# Shaping a minibinder against a 2'-5' RNA ligase

The target is a 2'-5' RNA ligase from Spirochaetota.

Target sequence: MEFSISIQPDEDLKKQIDSLRYHYDRKLLRENAPYIKVYGPVESFINLKKISVLVTDYFKQKKRFRIHTDMIGFLDSEKTIFLNITAPLKIREIYEDLKKIINLPEPPFFFPHIEIAKNHSLEELETIYEELKENEIHYNSFCENIAIHFKEGHFWEEYASFVL

Starting minibinder: SEEEKEKFKELKDELIEKIEDPKKKEQIEKIYEELKNKYEPKGLKRALRLLVSIVQGLGAIPLNEENEGFFKRIQELIK

The two are predicted to dock like this:
Amino acid sequence: MEFSISIQPDEDLKKQIDSLRYHYDRKLLRENAPYIKVYGPVESFINLKKISVLVTDYFKQKKRFRIHTDMIGFLDSEKTIFLNITAPLKIREIYEDLKKIINLPEPPFFFPHIEIAKNHSLEELETIYEELKENEIHYNSFCENIAIHFKEGHFWEEYASFVL
Amino acid sequence: SEEEKEKFKELKDELIEKIEDPKKKEQIEKIYEELKNKYEPKGLKRALRLLVSIVQGLGAIPLNEENEGFFKRIQELIK
């Protein structure tokens, strides 16, 4: 079973991302909330109930924090257009901590970002990116809501959520 | 401009030099080449902003007092 741990952006940022997805990737809009992954996606052989307890216990000692966004990026190697998170060190810290306490095989590549479009060919993504590349969404989002999702077919379903 | 290209290369070289893990160094080199090709010649500042965020997100550079100062300097240059 594949799962991920994410922070949810506040409603204003969510609306901006959903608007972009509506125009550029409606499949992504329907299948994923605009989460900021802090761990995963990763295949688990451990019960999600146990994972949820570990995650809840970890976050009990954490305070809500802020993230900043700035520009739209595009990486050919990831086939993804994304909103960049500036100075992502807090999210990296959380990822490293969760990696230690969950102790599952690590994904090969991780950096914090918010997906805008990915369900296209590289050529289509290049065209979309040319339309978006000068856009900046300078946003200071308050991060207080943590969610655990698991993959059911093509959809990510919420398993648990809690407030920092 | 050629001056901006030289500054971008110099900042990239400084960034790569601070990466201790050879696998992360190789990974960042590949990402740098991709960003350079995508943003050349007008968007190199944007390419550097992305590269710095990715390097930080990957945890490729150890956090200490020297490296915190380095990141603050770079972030000022690319704002």

All structures and binding effects described here are computed predictions, and none has been measured in an experiment.

## The binder's second and third helices

The first candidate carries L35V/R49A/Q56L/G59R. In the starting binder, R49 forms salt bridges with target D70 and E136 and lies against M71, while Q56 rests on target P88 and L89. L35 only grazes target F74 and L75, as G59 does R92.

This candidate is predicted to bind far more weakly. It cannot be placed on the target with confidence, so its contacts are unknown. Losing the salt bridges or bringing an arginine near target R92 could each be costly, but no mutation can be singled out.

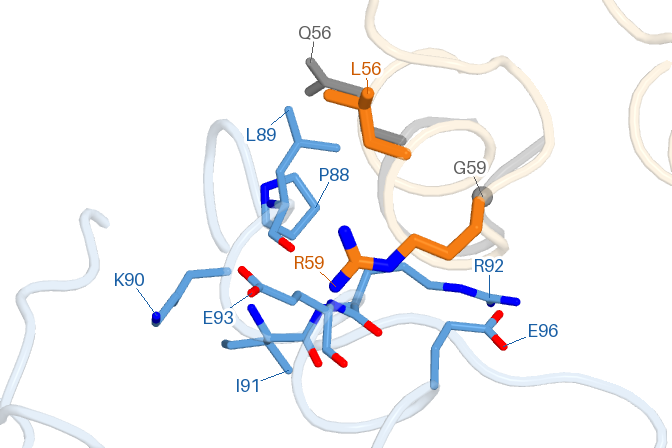
Q56L and G59R, laid onto the earlier design's pose near target P88, L89 and R92, with old side chains in gray, new ones in orange and target residues in blue. The close-ups each come from a single predicted structure, whose polar contacts are dashed; a bond that most other predictions lack is treated as absent in the text.

Next comes P41E, in the loop between these helices, where the binder's proline makes no lasting contact with the target.

The predicted effect is positive, and this becomes the working design. The glutamate also stays clear of the target, so contacts do not explain the gain. A change in the loop's shape or the binder's overall charge is possible.

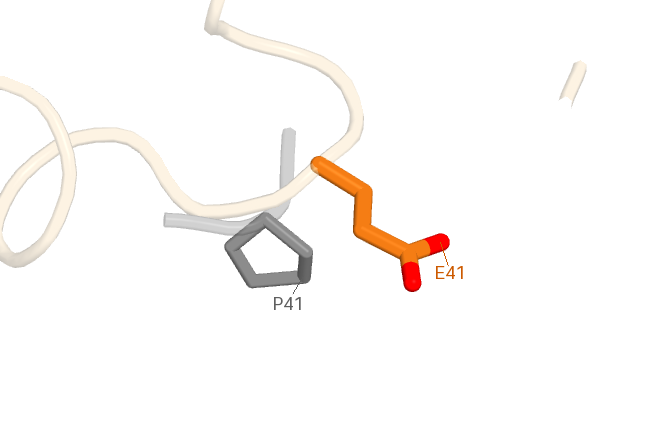
P41E, with no target residue close enough to be drawn.

E34N/K38W/R49K alters charged residues on both helices. Binder E34 lies against target L75 and D76 and hydrogen-bonds to the D76 backbone, despite the nearby negative charge. K38 rests on target F74 and Y129 and pairs with D76 and E126, while R49 pairs with target D70 and E136.

Predicted binding is much weaker, and the mutations are dropped. N34 merely brushes the target, W38 touches target F74, E126 and Y129 without any charge pairing, and K49 lies against target M71 with no salt bridge. The combined loss of polar contacts is the likely cause.

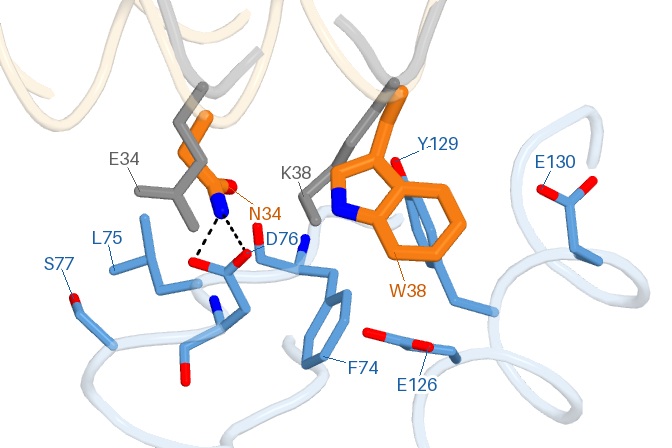
K38W and E34N beside target F74, D76, S77, E126 and Y129.

## Around target F109 and M71

In Q27Y/R49M/L63F, the binder gives up a glutamine that touches target F109, the arginine paired with target D70 and E136, and a loop leucine lying on target L89.

Predicted binding is essentially unchanged, so the working design stays. Y27 keeps the contact with target F109 and adds a hydrogen bond to E78, M49 settles against target M71, and F63 still meets target L89. Either the salt bridges at position 49 are dispensable, or gains elsewhere offset their loss.

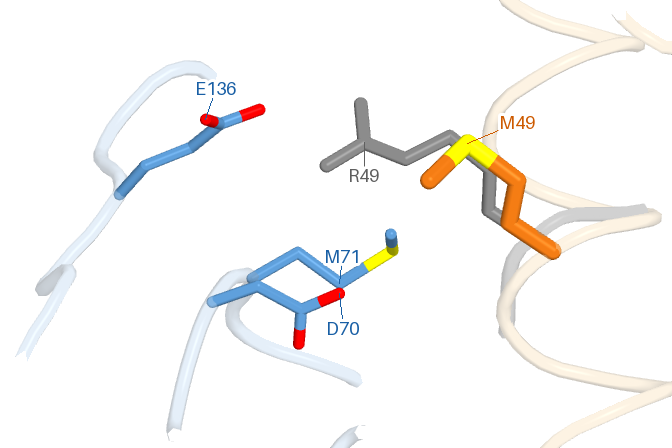
R49M near target D70, M71 and E136.

Q27K/R46N/L58A again replaces the glutamine beside target F109. On the third helix, binder R46 touches target M71, hydrogen-bonds to the K133 backbone and pairs with E136. L58 lies against target F109 and F111, and its backbone hydrogen-bonds to R92.

The candidate is predicted to bind more tightly, and all three mutations enter the working design. K27 forms a salt bridge with target E78 while still touching F109. N46 retains only target M71, and A58 keeps target R92 and F109 but loses F111. Binder I28 now reaches target F109, and I31 reaches L75. The new charge pair may help, or the smaller alanine may let the helices settle differently; the contributions cannot be separated.

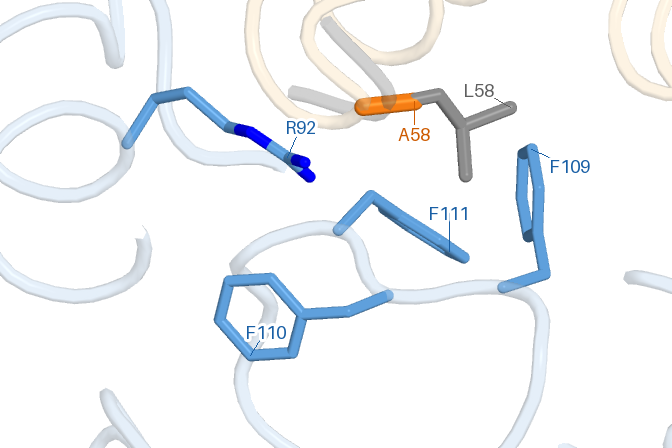
L58A beside target R92, F109, F110 and F111.

## The second helix along target F74 to S77

E34N/L35M/K38I changes one face of the binder's second helix. E34 now hydrogen-bonds to the backbone of target D76 and S77 and to the S77 side chain. L35 touches target L75, and K38 lies across target F74 and Y129 while pairing with D76.

Here the predicted effect is negative, and the candidate is set aside. N34 touches target D76 without the hydrogen bonds, M35 only skims target F74, and I38 keeps the aromatic contacts but cannot form a salt bridge. Nonpolar contact alone seems a poor substitute along this edge.

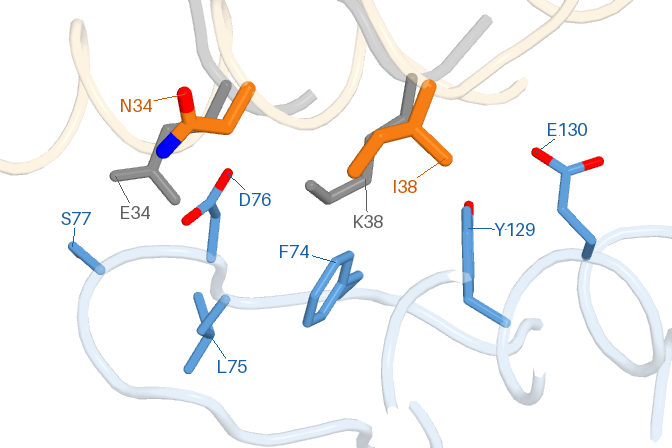
K38I and E34N near target F74, D76, S77 and Y129.

E34R, on its own, reverses the charge of the binder glutamate that sits near target D76 and hydrogen-bonds to D76 and S77.

The model predicts weaker binding, so E34 stays. R34 does form a salt bridge with target D76, but the hydrogen bonds disappear and binder L35 leaves target L75. A carboxylate can accept hydrogen bonds from backbone amides and a serine hydroxyl, which arginine's side chain cannot. That appears to matter more here than matching charges.

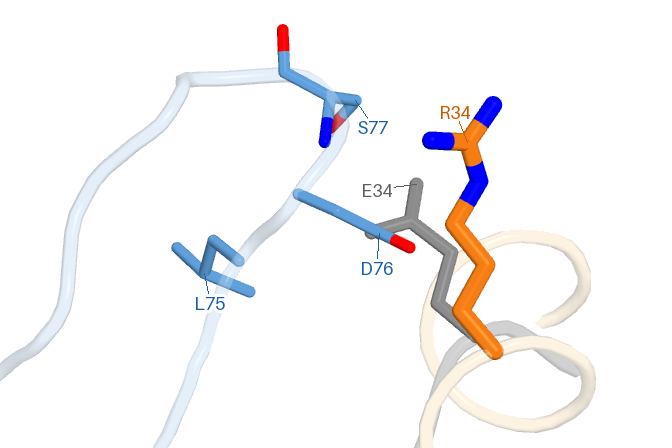
E34R next to target L75, D76 and S77.

## The aromatic patches and their neighbors

I28L swaps the binder isoleucine that rests against target F109 for its isomer.

The predicted effect is neutral, and the working design keeps I28. Leucine makes the same contact, suggesting that this spot accepts either branching pattern in a nonpolar side chain.

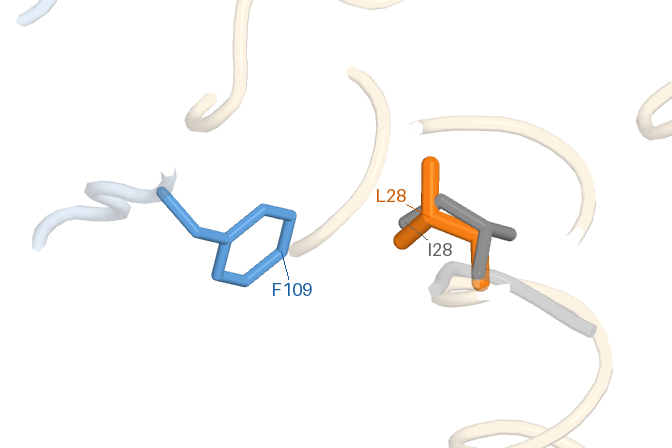
I28L beside target F109.

K38R/A58L/L63E touches three separate regions. Binder K38 contacts target F74, Y129 and D76; A58 contacts target F109 and, through its backbone, R92; and L63 lies on target L89.

This combination is predicted to bind much more weakly and is discarded. R38 reproduces the lysine's contacts, L58 regains target F111, and E63 hardly reaches target L89. Meanwhile, binder I28 and I31 lose target F109, and L35 loses L75. The larger residue at 58 may displace the second helix, though the other mutations could also contribute.

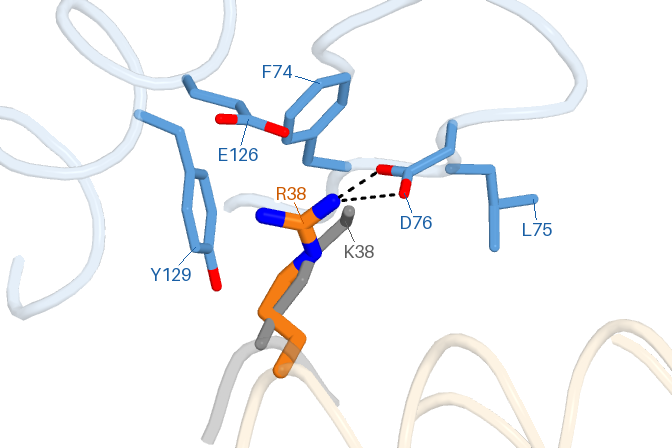
K38R near target F74, D76, E126 and Y129.

K38R/Q56N/A58L replaces the same lysine and alanine, this time also shortening the binder glutamine that rests on target P88 and L89.

Again the predicted effect is strongly negative, leaving the working design as it is. R38 pairs with both target D76 and E126, and N56 keeps the glutamine's contacts. However, L58 lacks the backbone hydrogen bond to target R92, and binder I28 again leaves target F109. The recurrence is consistent with crowding at 58, without proving it.

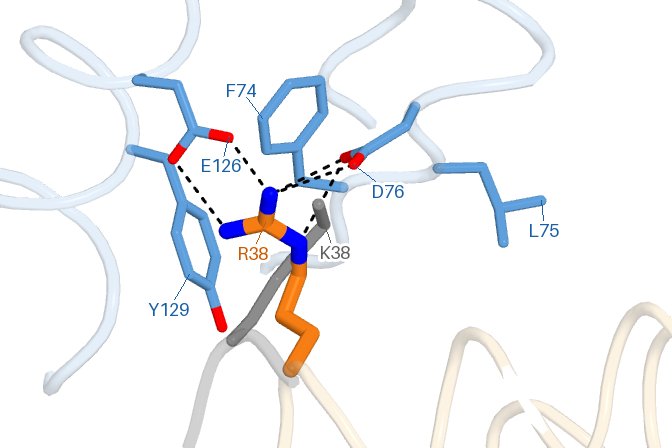
K38R among target F74, L75, D76, E126 and Y129.

In I28E/K38R/S53G, the arginine substitution is joined by changes to binder I28, which touches target F109, and S53, which hydrogen-bonds to target N84.

Predicted binding falls sharply, and none of these is kept. R38 preserves the lysine's contacts, but E28 makes little contact with target F109 and G53 loses the hydrogen bond. A carboxylate is a poor partner for a phenyl ring, and glycine tends to destabilize helices. K38R has appeared only in much weaker candidates, but never alone, so its own effect is unresolved.

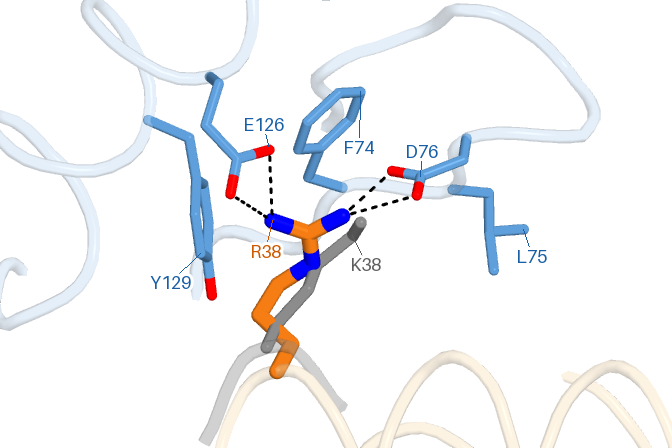
K38R with target F74, D76 and Y129 nearby.

## The third helix, from target N84 to R92

S53R puts a long, charged side chain in place of the small binder serine that hydrogen-bonds to target N84.

The candidate is predicted to bind more weakly, and serine is retained. R53 reaches target D70 for a salt bridge and lies along N84 and T86. Yet the hydrogen bond is gone, and binder L50 loses contact with target G73. The site seems to prefer a short polar group that lets the helix sit close.

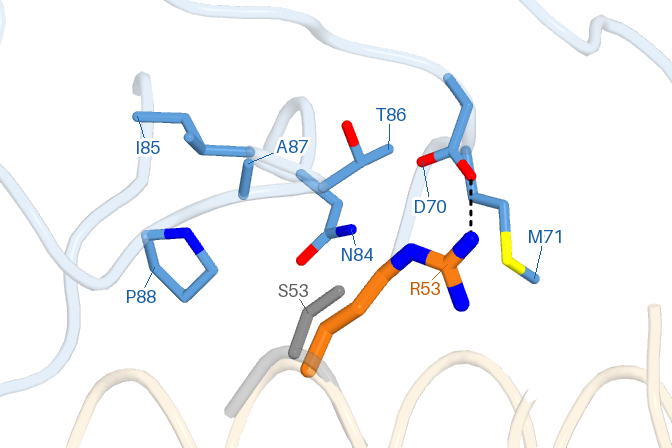
S53R near target D70, N84 and T86.

A58R changes only the binder alanine that touches target F109 and offers its backbone to R92.

The predicted effect is large and negative, so A58 remains. R58 pairs with target E78, contacts F109 and F111, and forms a backbone hydrogen bond with F110. However, it loses the bond to target R92, and binder I31 leaves target F109. Bulk, or positive charge near R92, probably disturbs the fit more than the added contacts can repay.

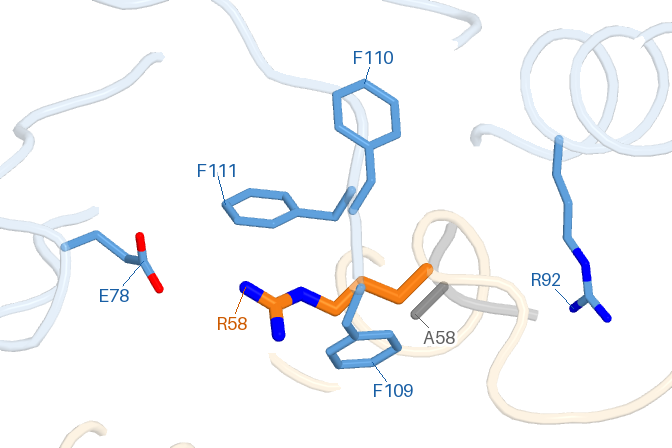
A58R among target E78, R92, F109, F110 and F111.

Q56N, now alone, removes a methylene from the binder side chain resting on target P88 and L89.

Weaker binding is predicted, and the glutamine stays. N56 loses those contacts. Target R92 now hydrogen-bonds to the backbone of binder residues 56 and 61 instead of 57 and 58. The shorter side chain may seat this end of the helix less well, although it kept its contacts in the earlier combination.

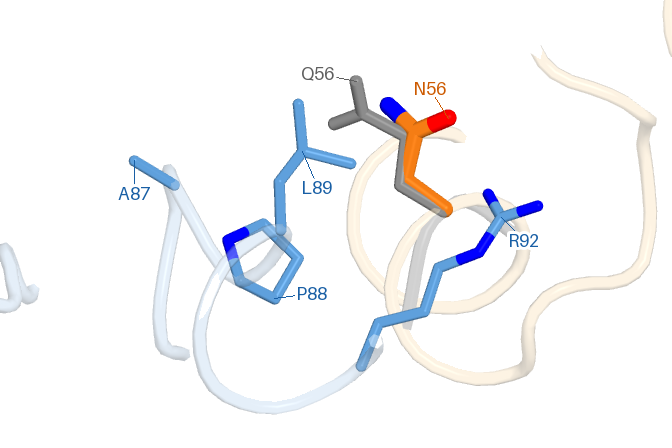
Q56N beside target A87, P88, L89 and R92.

## The loops near target Y129 and L89

Y39Q/I61V/L63Q/G69K changes three binder loop residues and one in the fourth helix. Y39 hydrogen-bonds to target Y129 and L63 lies on target L89, while I61 and G69 have no persistent target partner.

This candidate is predicted to bind more tightly and becomes the working design. Q39 preserves the hydrogen bond, Q63 only brushes target L89, and V61 and K69 remain away from the target. Binder K38 gains a salt bridge with target E126. That pairing may help, as may replacing a helical glycine, but no single mutation can take the credit.

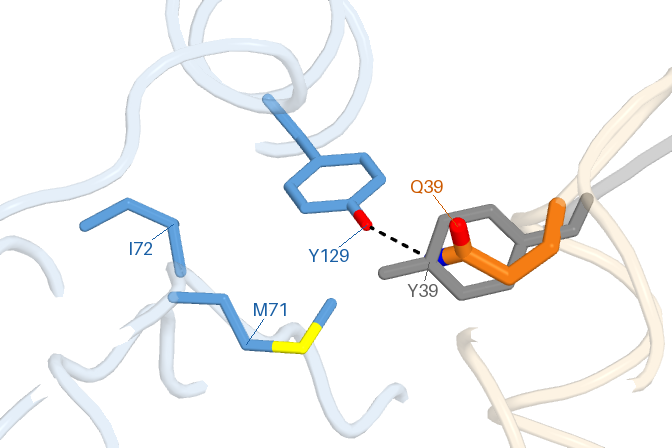
Y39Q near target M71, I72 and Y129.

## What the target asks of a binder

The best design overall carries Q27K/Y39Q/P41E/R46N/L58A/I61V/L63Q/G69K. It is predicted to bind far more tightly than the starting design, with a confidently modelled interface.

Final sequence: SEEEKEKFKELKDELIEKIEDPKKKEKIEKIYEELKNKQEEKGLKNALRLLVSIVQGAGAVPQNEENEKFFKRIQELIK

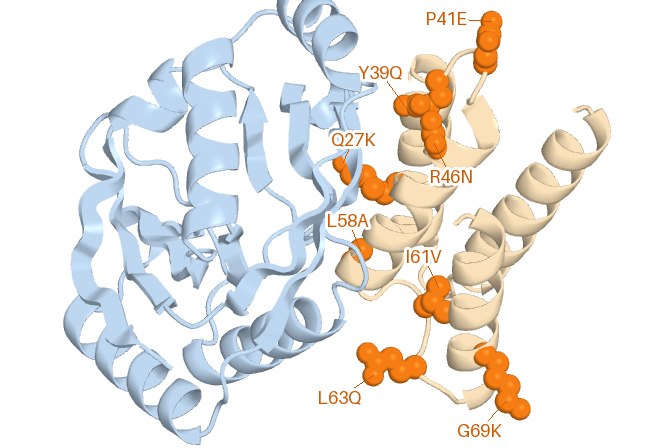
The whole final complex, with the target in pale blue, the binder in pale orange and side chains that differ from the start as orange spheres.

The predictions favor a nonpolar center with well-placed polar edges. On the binder's second helix, I28, I31 and L35 cover target F109 and L75, with leucine also acceptable at 28. Position 34 is best served by glutamate, which accepts hydrogen bonds from target D76 and S77. Lysines at 27 and 38 appear well suited, lying against aromatic rings while reaching acidic partners: target E78 for K27, and D76 and E126 for K38. In the following loop, either glutamine or tyrosine at 39 can bond to target Y129.

On the third helix, binder L50 and I54, neither of which was varied, supply nonpolar contact with target M71, F82 and F111. The predictions favor a small polar serine at 53 for target N84, glutamine at 56 beside target P88, and alanine at 58, with the backbone of 57 and 58 available to target R92. R49 pairs with target D70 and E136, though methionine was tolerated in one combination. Positions 46 and 63 appear more forgiving, and glutamate is favored at 41 despite making no contact.

The clearest changes to avoid are arginine at binder positions 34, 53 and 58, and shortening Q56. Each of those arginines gains a salt bridge yet weakens predicted binding, so a new charge pair should be weighed against the hydrogen bonds and close fit it displaces.